Engineering an antibody Fv against an XRE family transcriptional regulator

An aspartate sits in a loop between two helices of the target, an XRE family transcriptional regulator from Eubacteriales, and both chains of the starting antibody Fv reach toward it. All structures and binding outcomes described here are computed predictions, not measurements.

Target sequence, which may be one domain of the protein: MREKKAINIEIGERVKAAREQADITQEQLAERIDVSTQYVSDLERGVVGISVPTLKNLCVALGISSDRILFGQAQGGSMPALTDKCRVLSPSQSAMLADIIDSFIQAILSERQKQEP

Starting Fv: VH: EVQLQESGPSLVKPSQTLSLTCSVTGDSSNYLLSSWIRKFPGNKLEYMGYIAHKDDQSYHPSLKSRISITRDTSKNQYYLQLNSVTTEDTATYYCAREMPAYWGQGTSVTVSS VL: DIVLTQSPATLSVTPGDSVSLSCRASQSIGAFLHWYQQKSHESPRLLIKYASIRESGIPSRFSGSGSGTDFTLSINSVETEDFGMYFCQQRFGSPRTFGGGTKLEIK

This is the structural model for those sequences.
Amino acid sequence: MREKKAINIEIGERVKAAREQADITQEQLAERIDVSTQYVSDLERGVVGISVPTLKNLCVALGISSDRILFGQAQGGSMPALTDKCRVLSPSQSAMLADIIDSFIQAILSERQKQEP
Amino acid sequence: EVQLQESGPSLVKPSQTLSLTCSVTGDSSNYLLSSWIRKFPGNKLEYMGYIAHKDDQSYHPSLKSRISITRDTSKNQYYLQLNSVTTEDTATYYCAREMPAYWGQGTSVTVSS
Amino acid sequence: DIVLTQSPATLSVTPGDSVSLSCRASQSIGAFLHWYQQKSHESPRLLIKYASIRESGIPSRFSGSGSGTDFTLSINSVETEDFGMYFCQQRFGSPRTFGGGTKLEIK
């Protein structure tokens, strides 16, 4: 019934934190994600929700994962830092990295299987 | 699907005000910018400005003194007024939304005596 | 104002050729560069946003790359429907600006 929903407050606080960490103003963010400055202000204060298209643009503009906005930074421990390291890779380099990760995971799972009764 | 259509005069005399209407049909997000963009002879594009939800407005600095963008939500329309036009304002005028990803078909406006 | 310089002004190719179109910014604009296509008698169409992200419904033969000041739109195996004007646009800073365009035409 109230205008501010708990989810909008949580997302808004995370958007504000991410924007401030990127050291850009509400005006700069608004320009880069194609919304008004008033919308960014309202979003950060939890007055309005975020649409999926706007969330996608926001994540691209700030160079962050949507998980950081939707769930915060607790997902997977150090996985956000690893994802950030991978952003410099080309599509072909990312495919090679994915193969390396698959091989590593398979080795880990094979080692765990050997240690079970 | 969102559709946009420009309407207004095709000929305007110098020193007069150019007035254009953008009619919007279909469902669209009400937090996106409603903009005007023009294309000059020679294929040069200029982003003129926008109006947003809660009537926030932003204009190109070179036009700031003579441009106005307004809207009527009950008619699903938004408007361009460009005062004191000269022949340099001869262009095709587009209304547009989302990035913009949605464009009207454009309306050709000639400023001539 | 941030000036975007597109080159070449005109690019003549045969269908099936692969081409690259250049857009250079007068200052660093990160990845906040977007590409539009405008065919004769049509309105502009958004192709690529944020330098490299293809808009929904755009064929995979279109790709974008670059960051900072130098950006490239690539078209693998040009089709006859691809001829027309191509514009870059920045939305890093106000005012938003467009490049002067590249005309892609049949050889």

Heavy and light chain residues carry the prefixes H: and L:, and target residues have none. Numbering is sequential along each chain.

The aspartate is Asp34. In the starting model it forms salt bridges with L:Arg91 and L:Arg96 and touches H:Leu33 and H:Met99. On one side, the light chain covers Glu31, Arg32, Asn57, Val60 and Ala61. On the other, the heavy chain meets Ser36, Gln38, Tyr39, Asp42 and Val48. Each mutant is built from the best design so far and compared with it.

The first mutant, H:p.Lys54Gln + L:p.Phe32Tyr, underperforms the starting design in silico. In CDR-H2, H:Lys54 forms a salt bridge with Asp42, whereas the neutral glutamine only grazes Gln38. In CDR-L1, tyrosine keeps the phenylalanine's packing against Arg32 and Ala61 and adds a hydrogen bond to the Ala61 backbone. That bond may not repay the lost charge pair, but the two effects cannot be separated. Neither mutation is kept.

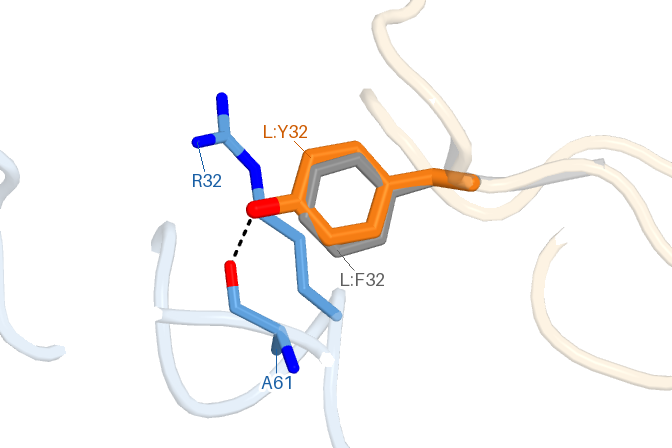
L:p.Phe32Tyr beside Arg32 and Ala61, with the old side chain in gray, the new one in orange and target residues in blue. In every panel, a dashed line is a polar contact in that particular model; the text goes by what most predictions agree on, which may be fewer bonds.

H:p.Tyr31Val + L:p.Arg96Leu also underperforms. The CDR-H1 tyrosine spans Tyr39 and Val48, while the shorter valine reaches only Tyr39. In CDR-L3, leucine still lies against Glu31 but cannot replace the arginine's salt bridges to Glu31 and Asp34. Although L:Arg91 gains packing against Glu31 and Arg32, a hydrocarbon probably suits this acidic patch poorly. The starting design stands.

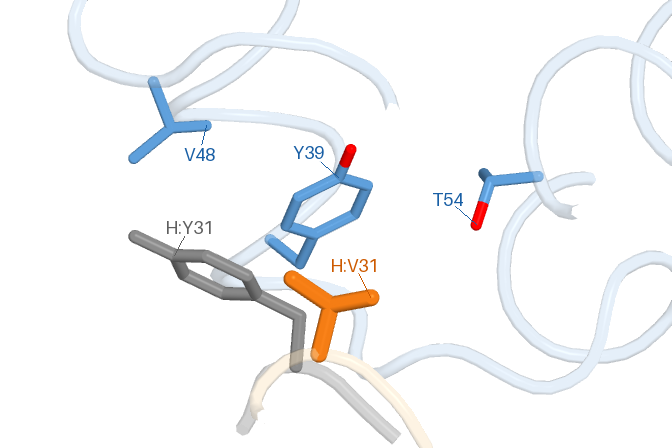
H:p.Tyr31Val with Tyr39, Val48 and Thr54.

With H:p.Leu32Val + H:p.His53Asn + L:p.Ser94Pro, the Fv outperforms the starting design in silico. Neither heavy chain position makes a steady target contact before or after the change. In CDR-L3, the serine hardly reaches Glu31, whereas proline rests against it. Proline also restricts the backbone and may steady the loop, though indirect heavy chain effects could contribute. All three mutations are carried forward.

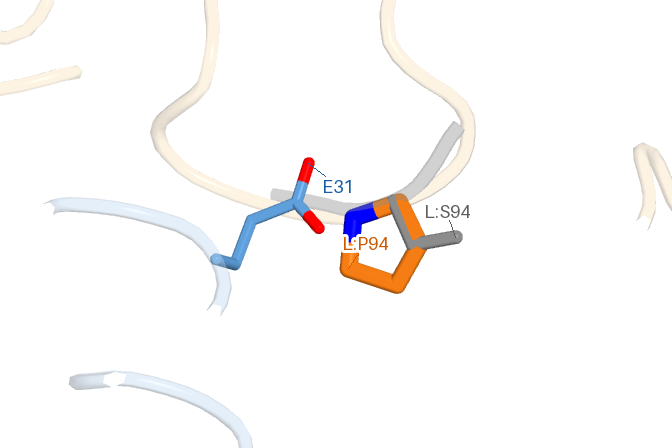
L:p.Ser94Pro next to Glu31.

H:p.Tyr31His + L:p.Gly93Lys outperforms that design in turn, and both mutations are retained. Histidine keeps an aromatic ring against Tyr39 but gives up Val48, so the Val48 contact appears dispensable. The CDR-L3 lysine, like the glycine before it, only brushes Glu31. These contacts do not explain the gain.

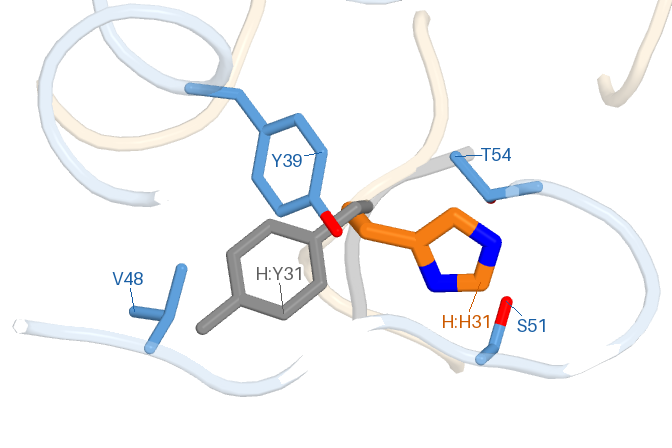
H:p.Tyr31His among Tyr39, Val48, Ser51 and Thr54.

The pair L:p.Phe32His + L:p.Phe92Leu underperforms the best design so far and is dropped. Both phenylalanines, in CDR-L1 and CDR-L3, lie against Arg32, and L:Phe32 also touches Ala61. The replacements keep the same partners, so any difference may lie in the quality of packing. A phenyl ring offers a broad face to arginine's long, positively charged side chain, whereas histidine is smaller and more polar and leucine has no ring.

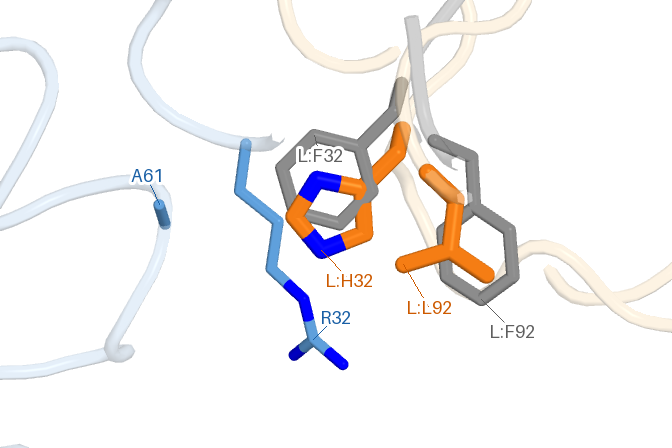
L:p.Phe32His + L:p.Phe92Leu around Arg32 and Ala61.

L:p.Ile53Pro + L:p.Phe92Trp likewise underperforms in silico. The CDR-L2 isoleucine makes a hydrophobic contact with Val60 that proline loses. Tryptophan still packs against Arg32, and L:Arg91 regains a salt bridge to Asp34 that has lapsed in the best design so far. Uncovering Val60 is a plausible cost, although the larger ring may also fit less well. Both mutations are discarded.

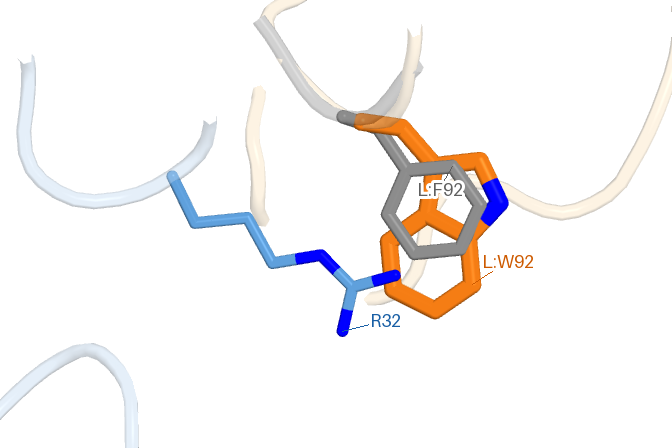
L:p.Phe92Trp against Arg32.

For L:p.Arg91Lys + L:p.Arg96Tyr, the outcome is a large underperformance. L:Lys91 forms a salt bridge with Asp34, which the arginine there only skims, but L:Tyr96 loses the bridges to Glu31 and Asp34. The heavy chain shifts too, gaining contacts with Val35 and Ser36 while losing the Asp42 salt bridge and the packing of H:Met99 on Asp34. A positive charge at L:91 seems a poor substitute for L:Arg96, which can engage both acids at once. The pair is not kept.

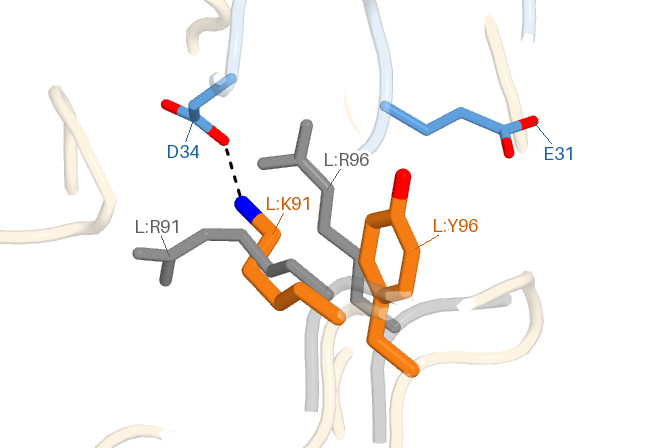
L:p.Arg91Lys + L:p.Arg96Tyr facing Glu31 and Asp34.

The mutant H:p.Ser29Glu + H:p.Lys54Asp + H:p.Asp56Lys + L:p.Arg91Ala outperforms the best design so far in silico. In CDR-H1, glutamate hydrogen-bonds to the hydroxyl-bearing Ser51 and Thr54, where serine has no steady contact. H:Asp54 gives up the Asp42 salt bridge but packs against Gln38 and bonds to its backbone, so that bridge is evidently not essential. H:Lys56 and L:Ala91 touch the target only lightly, as do the residues they replace.

Nearby, H:His31 gains packing on Val35 and a backbone-to-backbone hydrogen bond with Ser36, and H:Leu33 gains a similar bond with Asp34. H:Leu33 no longer packs on Ser36, nor L:Arg96 on Glu31, though the arginine's salt bridges persist. CDR-H1 appears better seated along the target loop, but no single mutation can be credited. All four are carried forward.

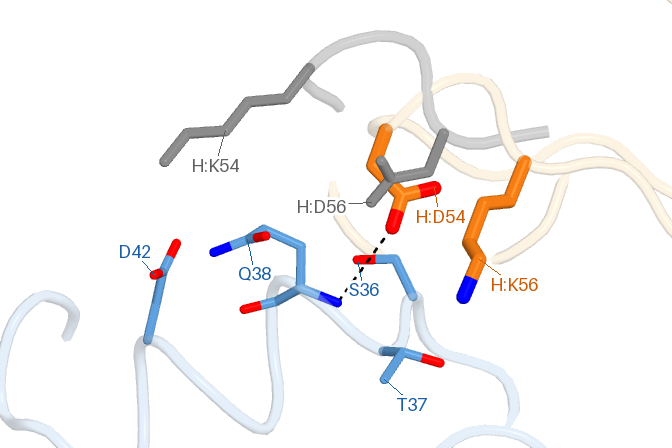
H:p.Lys54Asp + H:p.Asp56Lys near Ser36, Thr37, Gln38 and Asp42.

H:p.Leu33Glu + H:p.Asn53Thr + L:p.Tyr50Arg underperforms by a wide margin and is set aside. The complex cannot be modelled with confidence, so only the old contacts offer guidance. H:Leu33 lies on Asp34 and Val35, where a glutamate would bring like charges together. H:Asn53 by now hydrogen-bonds to Ser36. L:Tyr50, in CDR-L2, bonds to the Arg32 backbone and covers Asn57 and Val60, a double role that a flexible, charged arginine may fill badly.

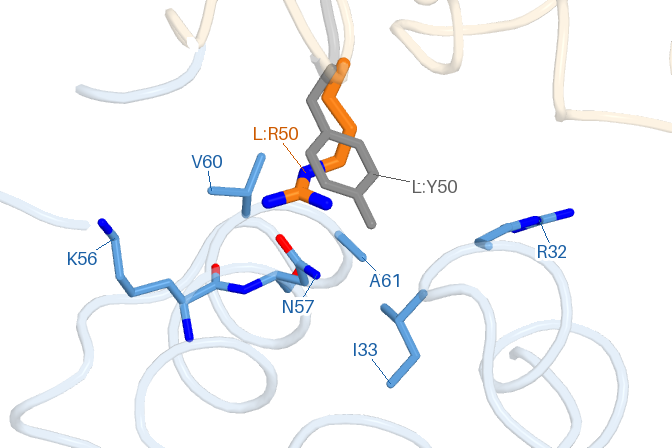
L:p.Tyr50Arg laid onto the earlier design's pose, with Arg32, Ile33, Lys56, Asn57, Val60 and Ala61.

H:p.Glu29Arg + L:p.Tyr50Asp + L:p.Arg96Asn also underperforms greatly, with no reliable placement on the target, and is not retained. Arginine at H:29 cannot accept hydrogen bonds from Ser51 and Thr54 as glutamate can. Aspartate lacks the tyrosine's reach and nonpolar surface, and asparagine cannot make the salt bridges of L:Arg96. Any of these changes could be responsible.

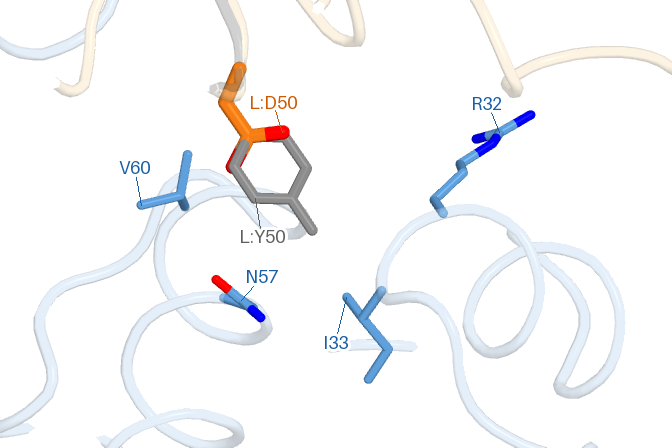
L:p.Tyr50Asp superimposed on the earlier design's pose, with Arg32, Ile33, Asn57 and Val60.

Combining H:p.His31Phe + H:p.Asp54Glu + L:p.Tyr50Glu + L:p.Pro94Leu gives a mutant that strongly underperforms in silico. It too has no dependable model and is discarded. H:His31 now hydrogen-bonds to Thr54, which a phenyl ring cannot do. Glutamate lengthens the side chain fitted against Gln38, and leucine removes the rigid proline beside Glu31. Every mutant with a charge in place of L:Tyr50 loses a well-defined binding mode, which implicates that position without isolating it.

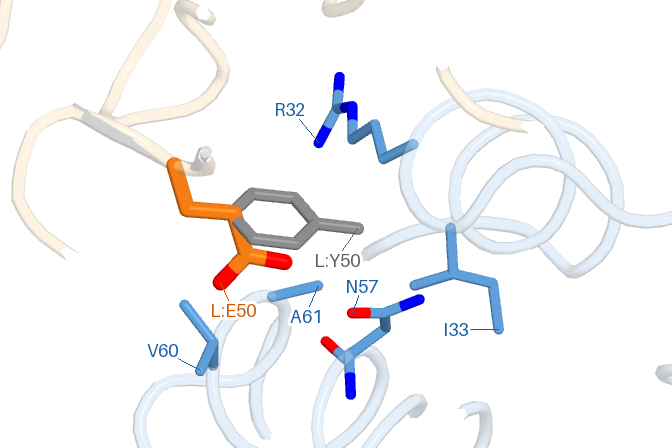
L:p.Tyr50Glu placed on the earlier design's pose, with Arg32, Ile33, Asn57, Val60 and Ala61.

H:p.Glu98Lys + H:p.Met99Thr + L:p.Ala91Gly + L:p.Phe92Thr underperforms the best design so far. In CDR-H3, the lysine makes only glancing contact, much like the glutamate, and threonine keeps a hydrogen bond to Asp34. L:Gly91 remains peripheral. L:Thr92, however, loses both the phenylalanine's packing on Arg32 and its backbone hydrogen bond to that residue. The bonds from H:Glu29 to Ser51 and Thr54 and from H:Asp54 to Gln38 also disappear, suggesting a looser fit across both chains. None of the mutations is kept.

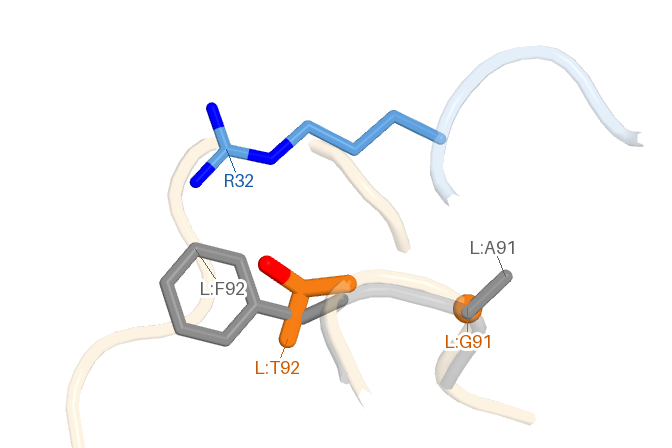
L:p.Phe92Thr + L:p.Ala91Gly beside Arg32.

A large underperformance follows H:p.Glu29Asp + H:p.Pro100Gln + L:p.Pro94Thr. Aspartate, one carbon shorter than glutamate, holds Ser51 but misses Thr54. H:Gln100 brushes Asp34 where proline has no steady contact, and L:Thr94 trades packing on Glu31 for a hydrogen bond. Elsewhere, H:Tyr50 stops packing on Glu31 and H:Asp54 loses its bond to the Gln38 backbone. Removing a proline from both CDR-H3 and CDR-L3 may loosen the loops and add to these losses. The mutant is dropped.

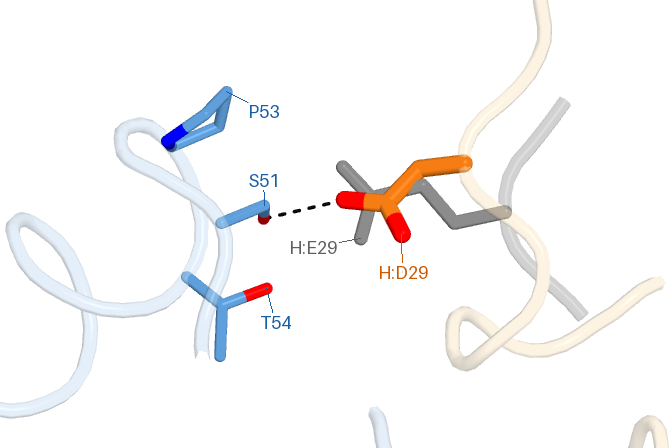
H:p.Glu29Asp near Ser51, Pro53 and Thr54.

L:p.Ala91Val + L:p.Phe92Leu + L:p.Lys93Arg + L:p.Arg96Tyr underperforms severely in silico and is also dropped. Its position on the target is uncertain, so the new contacts are unknown. L:Ala91 and L:Lys93 contribute little direct contact. The likelier costs are the ring of L:Phe92 against Arg32 and the charge of L:Arg96 between Glu31 and Asp34.

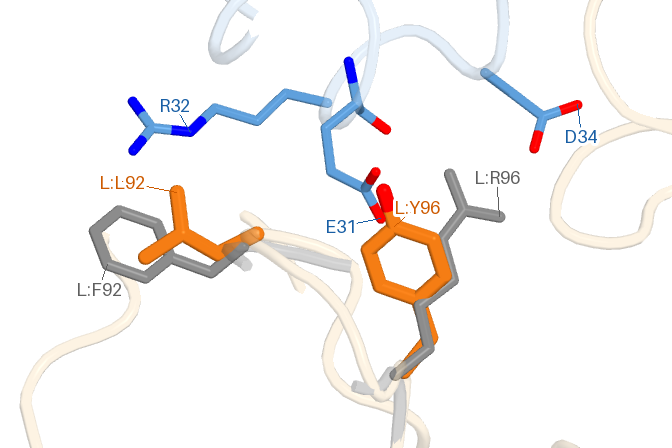
L:p.Phe92Leu + L:p.Arg96Tyr laid onto the earlier design's pose, with Glu31, Arg32 and Asp34.

H:p.Glu98Arg + L:p.Lys93Gly performs about as well as the best design so far and does not replace it. Old and new residues alike only graze the target, H:98 at Asp34 and L:93 at Glu31, so a positive charge near an acid does not guarantee a salt bridge. H:Glu29 loses its bond to Thr54 without an evident penalty, which suggests that this loss alone does not explain the outcome of the mutant carrying H:p.Glu29Asp.

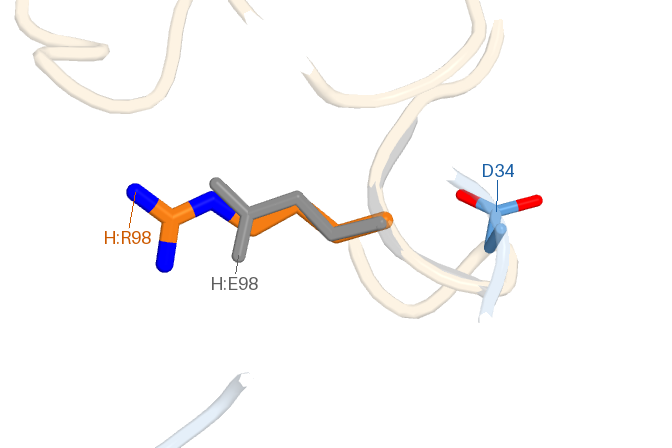
H:p.Glu98Arg near Asp34.

The best design overall carries H:p.Ser29Glu + H:p.Tyr31His + H:p.Leu32Val + H:p.His53Asn + H:p.Lys54Asp + H:p.Asp56Lys + L:p.Arg91Ala + L:p.Gly93Lys + L:p.Ser94Pro. It far outperforms the starting Fv in silico, and its interface is predicted with confidence.

Final Fv: VH: EVQLQESGPSLVKPSQTLSLTCSVTGDSENHVLSSWIRKFPGNKLEYMGYIANDDKQSYHPSLKSRISITRDTSKNQYYLQLNSVTTEDTATYYCAREMPAYWGQGTSVTVSS VL: DIVLTQSPATLSVTPGDSVSLSCRASQSIGAFLHWYQQKSHESPRLLIKYASIRESGIPSRFSGSGSGTDFTLSINSVETEDFGMYFCQQAFKPPRTFGGGTKLEIK

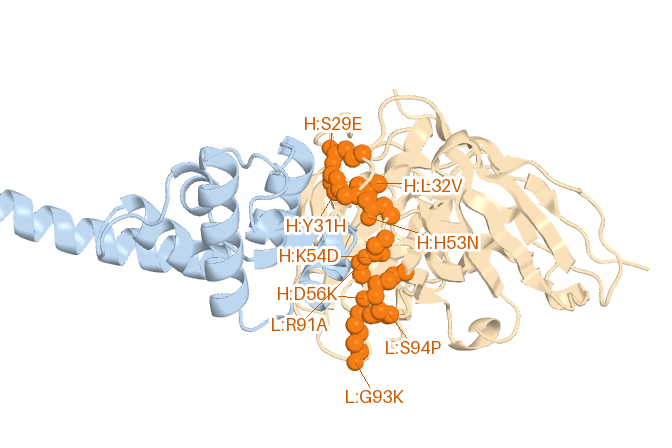
The whole final complex, with the target in pale blue, the Fv in pale orange and side chains that differ from the start as orange spheres.

Because every mutant combines several mutations, the preferences at single positions remain inferences. At the acidic center of the site, the predictions favor arginine at L:96 to bridge Glu31 and Asp34, with H:Tyr50 and L:Pro94 against Glu31 and the H:Met99 backbone bonded to Asp34. Alanine suffices at L:91. Around Arg32 they favor phenylalanines at L:32 and L:92, along with L:Tyr50, which bonds to the Arg32 backbone and joins L:Ile53 in covering Val60. The framework residue L:Lys49 adds a hydrogen bond to Asn57.

Along the target loop, the predictions favor close backbone pairing by H:His31 and H:Leu33, whose side chains rest on Val35, with the histidine also meeting Tyr39 and Thr54. Around them belong hydrogen-bonding side chains: H:Glu29 for Ser51 and Thr54, H:Asn53 for Ser36 and H:Asp54 for the Gln38 backbone. The contacts with Asp42 and Val48 can be given up. The changes to avoid, on this computed evidence, are neutralizing L:Arg96, placing a charge at L:50 or an acid at H:33, replacing the phenylalanines around Arg32, and removing the prolines at H:100 and L:94.